Student: The target is the sulfur carrier subunit of molybdopterin synthase, from Actinomycetota. Its sequence is: MGNSQMGNIEVHLFAAARSAVGHRTVTASGKTLAEVVASLIADYPAFAAVEPRCSYLVNGLAARGDLDLINLAAGARVDVLPPFAGG

The starting design is a 70-residue minibinder: PSERERRDEFMQVIARHAERPNDRTADEIIDVIIEFFGEGKEAAARAIERAAEEHGMSPEAARALLRRLQ

Folding the sequences together gives this model.
């Protein structure tokens, strides 16, 4: 039960997602995108409010469909793009 | 995926999330584009124009963003 920041997934956060997490980039653990997102919510509870409206890029490609079905290779990059305020 | 493909995928998401920007959200959107591209205002402007032409960004949204880049 170590620090979830010791994972191998590089997560880049923007806009409201960055504000909720408090960092531009974090390292997360997870075999799927759903696991990475769950880890972020566990470590940064304020992200839970933003998360339902976020889109994700995995290695530069838009993630679509069920996040449980999106597998992540070691060292993958995830970009978290929330909706923008006022939009 | 190439850098161009990554930028295109990113701008497709931006276009979906930036349907009706006000002044505050327009500035935030521009900052995010500049940060993602790692380049300045010129590259952001070209990306926005391309999003309006190719990625479904509304002309109103594109105009609001481009106005703030000038």
């Amino acid at each position: 039960m170590g620090n979830s920041q010791m994972g191998n997934i590089e997560v880049h956060l923007f806009a409201a997602a960055r504000s909720a997490v408090g960092h531009r980039t974090v390292t997360a653990s997870g075999k799927t995108l759903a696991e990475v997102v769950a880890s972020l919510i566990a470590d940064y509870p304020a992200f839970a409010a933003v998360e339902p409206r976020c889109s994700y890029l995995v290695n530069g490609l838009a993630a679509r469909g069920d996040l449980d079905l999106i597998n992540l290779a070691a060292g993958a990059r995830v970009d978290v793009l929330p909706p923008f305020a006022g939009g | 995926p190439s850098e161009r493909e990554r930028r295109d995928e990113f701008m497709q998401v931006i276009a979906r999330h930036a349907e009706r920007p006000n002044d505050r959200t327009a500035d935030e959107i521009i900052d995010v584009i500049i940060e993602f591209f790692g380049e300045g205002k010129e590259a952001a402007a070209r990306a926005i124009e391309r999003a309006a032409e190719e990625h479904g960004m509304s002309p109103e949204a594109a105009r609001a963003l481009l106005r703030r880049l000038q």

Where does it sit?

Tutor: Its first two helices lie across strands bearing the target's Phe14, Leu57 and Leu81, and against the loop carrying Phe84. The target's Arg18 and Arg24 add positive charge nearby. All structures and outcomes here are computed predictions, with no assay behind them.

Student: Does the binder's F36Y mutant hold onto the target as well as before?

Tutor: Yes, and far better in the prediction, so the swap is carried forward. In binder helix 2, Phe36 touches the target's Phe14 and Leu57, while Tyr36 touches only Leu57. The added hydroxyl may suit a partly exposed position, but the contacts don't explain the gain.

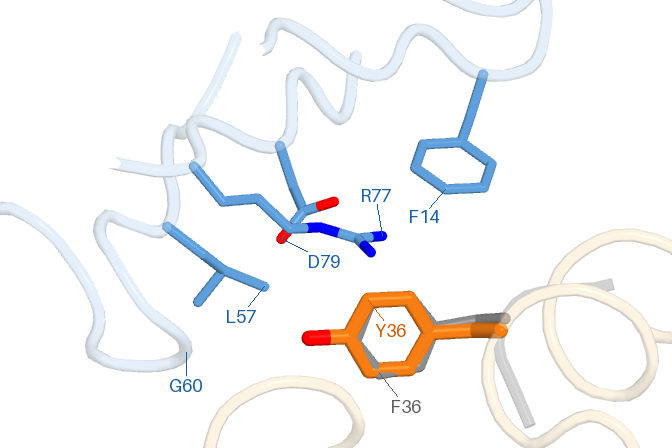
F36Y, with the old side chain gray, the new one orange, and target Phe14, Leu57 and Asp79 blue. Only one of the repeated predictions is pictured each time, with dashes for its possible hydrogen bonds; the text counts only contacts that most of the models share.

Student: Is P1E+Y36F worth synthesizing for tighter binding?

Tutor: No, it is predicted to bind far worse than the best design so far. Binder Glu1 loses proline's contact with target Leu61, while the restored Phe36 meets target Leu57 and Asp79. Undoing the tyrosine probably hurts, though this mutant cannot separate the two swaps.

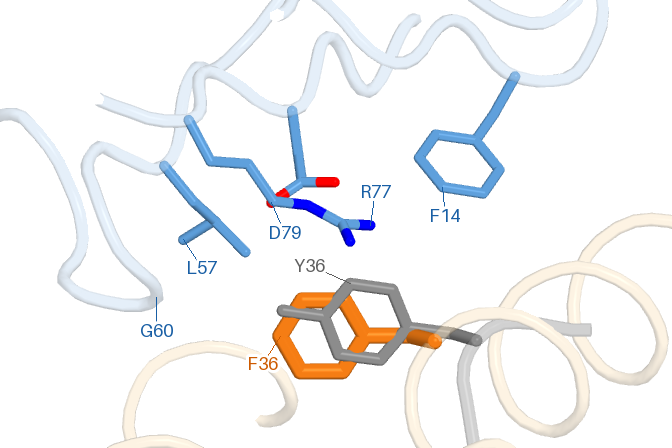
Y36F beside target Phe14, Leu57 and Asp79.

Student: Does E35W reduce affinity?

Tutor: Yes, predicted affinity drops sharply. Glu35, in binder helix 2, forms salt bridges with target Arg18 and Arg24. Tryptophan keeps the contact with target Phe14 and adds His12, but the extra surface apparently cannot replace the charge pairing.

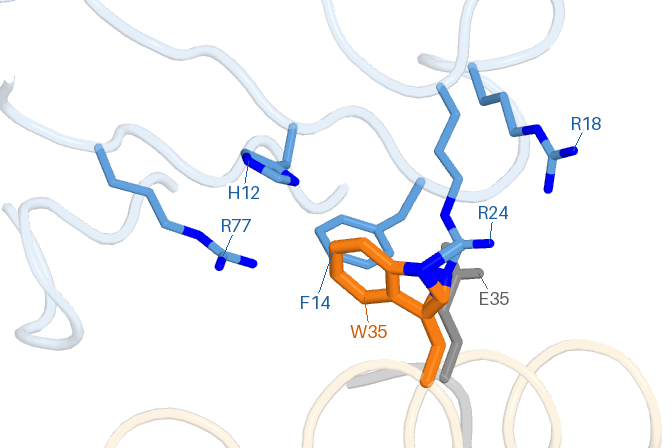
E35W beside target His12, Phe14, Arg18 and Arg24.

Student: Should I worry about what E35L does to binding?

Tutor: Yes, binding is predicted to worsen greatly. Leucine also gives up the salt bridges, and it only grazes target Phe14. As with tryptophan, a bridge appears between binder Glu9 and target Arg64, seemingly too little to compensate.

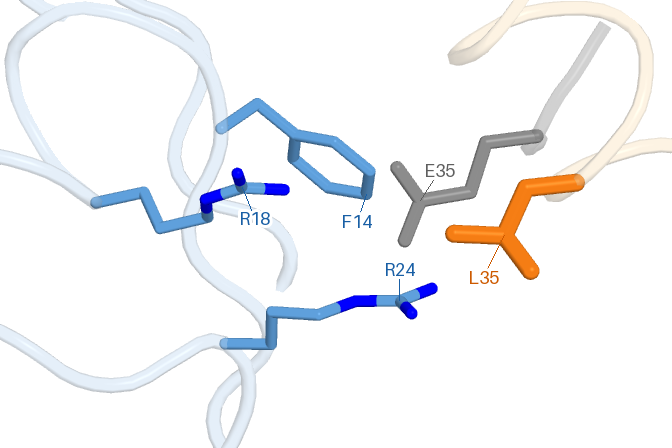
E35L beside target Phe14, Arg18 and Arg24.

Student: With E9D, is binding tightened or loosened?

Tutor: Neither, by the prediction, so Glu9 stays in binder helix 1. Both acids touch target Leu61 and hydrogen-bond to the backbone of target Ala62, which suggests the shorter one reaches far enough.

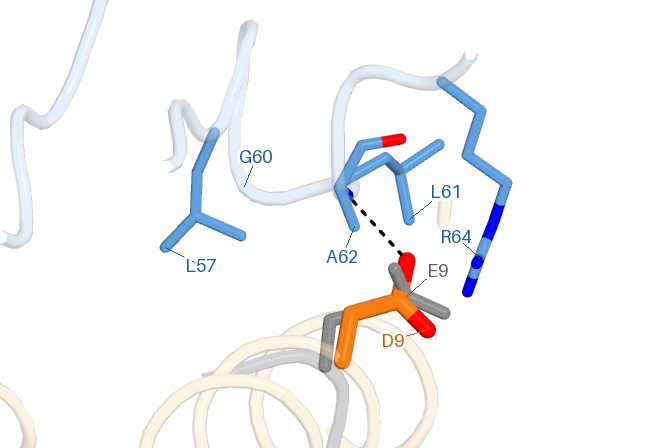
E9D beside target Leu61, Ala62 and Arg64.

Student: If we make P1A, do we lose affinity?

Tutor: Yes, computed affinity falls. The proline ring at the binder's tip rests on target Leu61, whereas alanine finds no lasting contact. Binder Glu5 now touches Leu61, but appears to be a poor substitute.

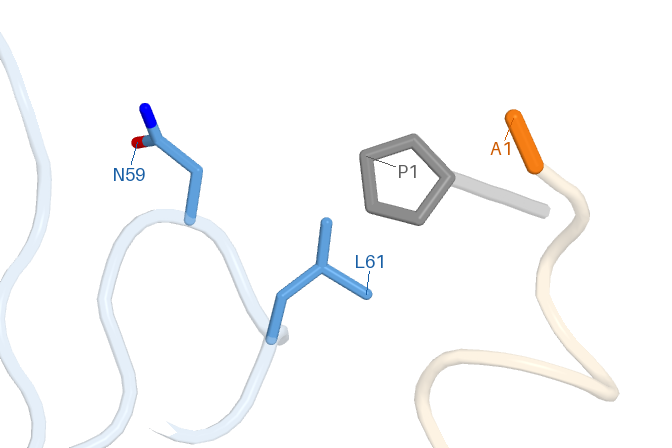
P1A beside target Asn59 and Leu61.

Student: Does the I29L mutant hold on as well as the best design so far?

Tutor: No, it is predicted to hold on much less well. Either side chain meets target Phe84 from binder helix 2, so the contacts leave this unexplained. Leucine branches farther from the backbone, which may fit the ring poorly.

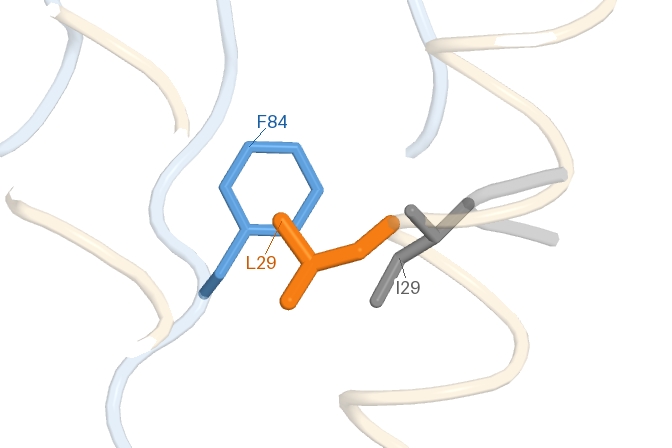
I29L beside target Phe84.

Student: Would E28L+E35D be worth making for a tighter binder?

Tutor: No, it is expected to bind worse. In binder helix 2, Leu28 keeps glutamate's contact with target Phe84 but loses Ala15, while binder Asp35 retains the salt bridges. Binder His17 also loses its hydrogen bond to target Ser55. Neither swap can be blamed alone.

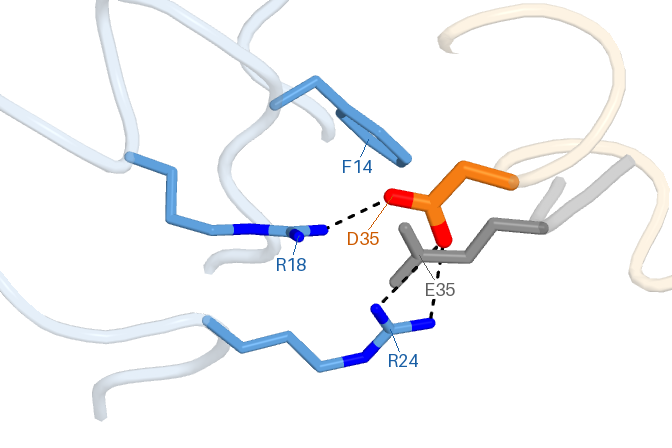
E35D beside target Phe14, Arg18 and Arg24.

Student: Does H17Q+P21V reduce affinity?

Tutor: No, predicted affinity increases, and both swaps join F36Y. In binder helix 1, His17 hydrogen-bonds to the target's Ser55 and Pro82 backbone. Gln17 bonds instead to the backbone of target Arg53 and Leu81, while still lying along Pro82 to Phe84. Its flexible amide, both donor and acceptor, may suit these backbone groups. Binder loop position 21 has no stable target contact either way, but the credit cannot be divided.

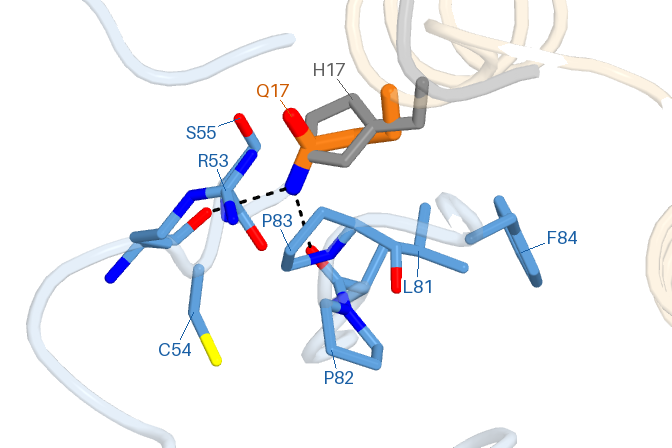
H17Q beside target Arg53, Ser55, Leu81 and Phe84.

Student: Is Q17D any cause for concern?

Tutor: Yes, binding is predicted to be much weaker. Aspartate hydrogen-bonds to target Ser55 but loses glutamine's backbone bonds and its fit along target Pro82 to Phe84. It is shorter and its charged side chain cannot donate hydrogen bonds, which probably explains the loss.

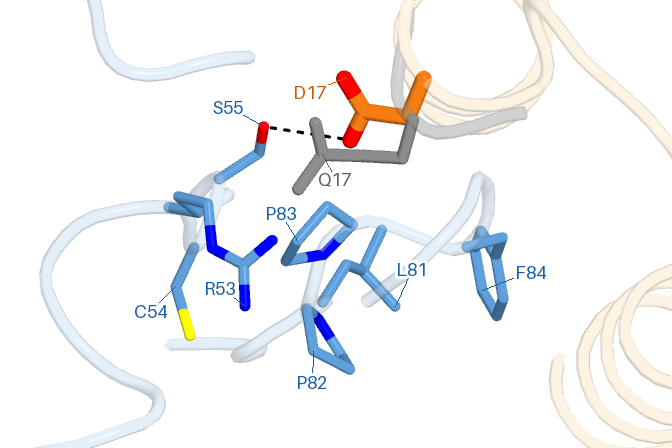
Q17D beside target Arg53, Ser55, Pro82 and Phe84.

Student: Does F10K tighten or loosen binding?

Tutor: It loosens it greatly in the model. Phe10, in binder helix 1, rests against target Leu81, while lysine merely brushes target Leu57 and Gly60. A charged side chain seems ill suited to this oily patch.

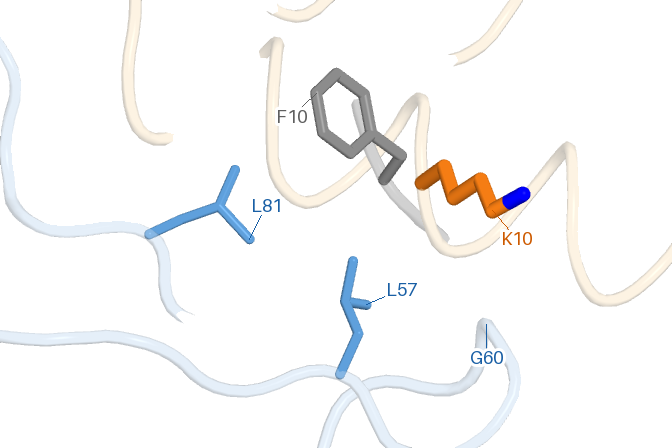
F10K beside target Leu57, Gly60 and Leu81.

Student: If we make E9D now, with binder Gln17 and Val21 present, do we lose affinity?

Tutor: No, predicted affinity is about the same, and the binder keeps Glu9. Aspartate gives up a salt bridge to target Arg64 but preserves the Leu61 contact and Ala62 backbone bond, so that bridge looks dispensable.

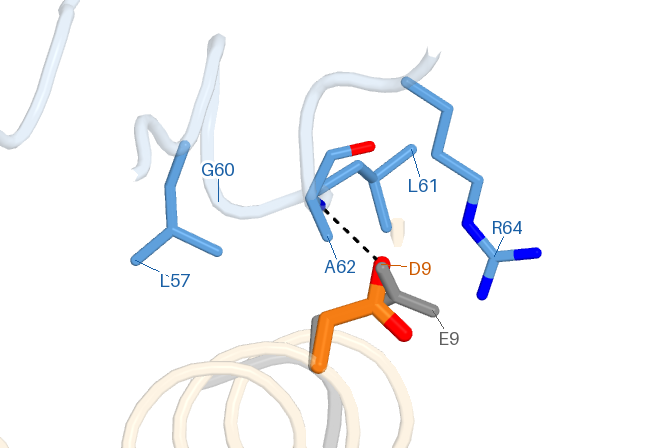
E9D beside target Gly60, Leu61, Ala62 and Arg64.

Student: Does the E35M mutant grip as well as before?

Tutor: No, its modelled grip is far weaker. Methionine lies against target Phe14 and Arg18 but cannot form glutamate's salt bridges. Together with tryptophan and leucine, it points to a need for negative charge here.

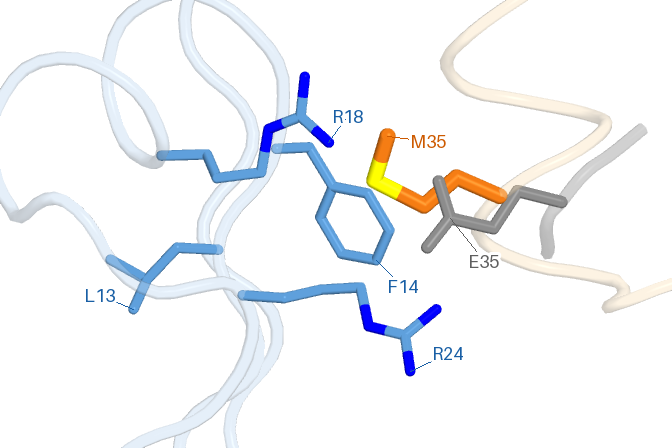
E35M beside target Phe14, Arg18 and Arg24.

Student: Is I29V worth synthesizing for tighter binding?

Tutor: Likely yes: predicted binding improves, making this the best design so far. Valine touches target Phe84 as isoleucine does, so the contacts give no reason. Unlike leucine, both branch next to the backbone, and the smaller one may settle more easily against the ring.

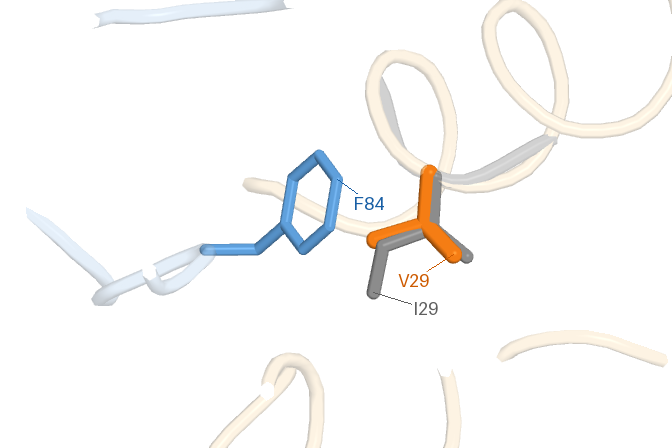
I29V beside target Phe84.

Student: Does V13M reduce affinity?

Tutor: Yes, computed affinity falls steeply. Val13, in binder helix 1, sits among target Leu57, Ala62 and Leu81, and methionine also reaches Ser55 and Tyr56. However, binder Gln17 trades its bond to the target's Arg53 backbone for one to Ser55. Perhaps the longer side chain crowds the site.

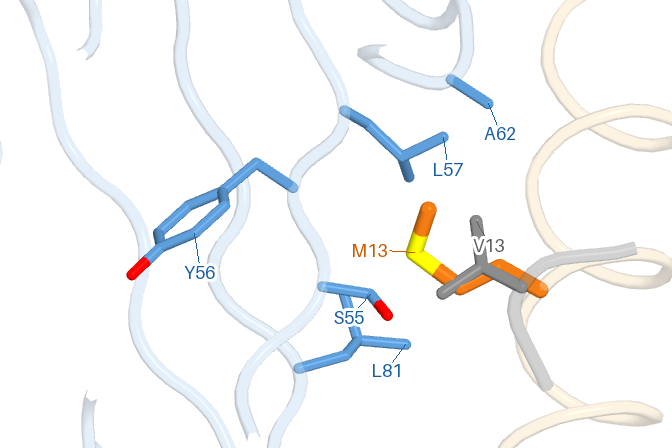
V13M beside target Ser55, Tyr56, Leu57, Ala62 and Leu81.

Student: Should I worry about V32A?

Tutor: No, it is predicted to leave binding about the same, so Val32 stays in binder helix 2. Alanine still touches target Phe14 and Phe84, so a methyl group seems sufficient.

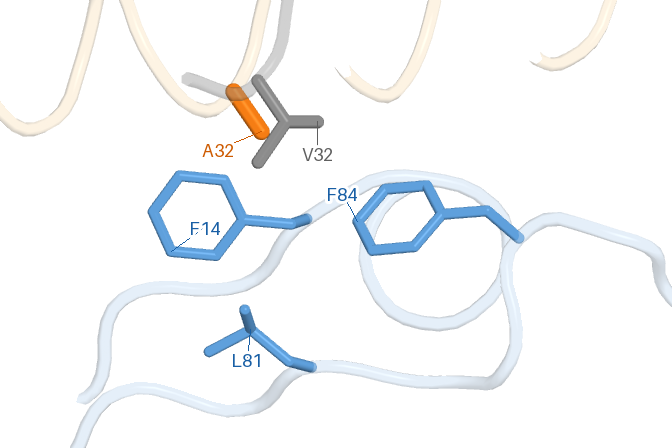
V32A beside target Phe14, Leu81 and Phe84.

Student: Which design comes out best overall?

Tutor: The one carrying H17Q+P21V+I29V+F36Y. It is predicted to bind far better than the start, with a confidently modelled interface. Its sequence is: PSERERRDEFMQVIARQAERVNDRTADEVIDVIIEYFGEGKEAAARAIERAAEEHGMSPEAARALLRRLQ

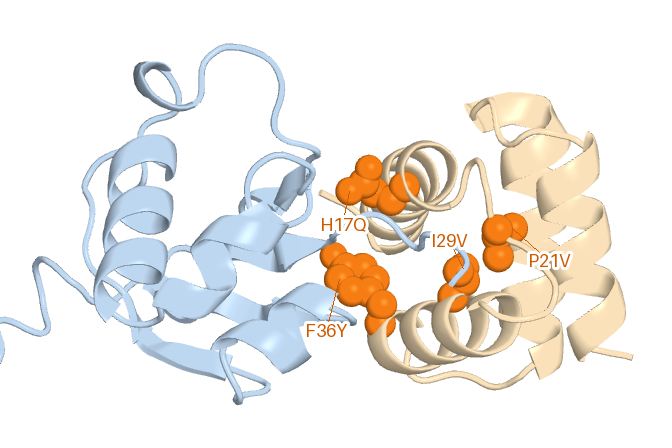
The final complex, with the target pale blue, the binder pale orange, and side chains that differ from the start as orange spheres.

Student: So what does this target want from a binder?

Tutor: The predictions favor closely fitted nonpolar side chains over the target's Phe14, Leu57, Leu81 and Phe84. On the binder, that means Phe10, compact valines at 13 and 29, and valine or alanine at 32, with Pro1 covering target Leu61. They also favor binder Tyr36, although it has no steady target contact in the final model.

Among polar contacts, they favor binder Glu35 facing target Arg18 and Arg24, and either acid at binder position 9 for the target's Ala62 backbone. Binder Gln17, favored together with Val21, bonds to the target's backbone at Arg53, Leu81, Pro82 and Phe84.

On the binder, they argue against replacing Pro1, lysine at 10, methionine at 13, aspartate at 17, leucine at 29, and nonpolar side chains at 35.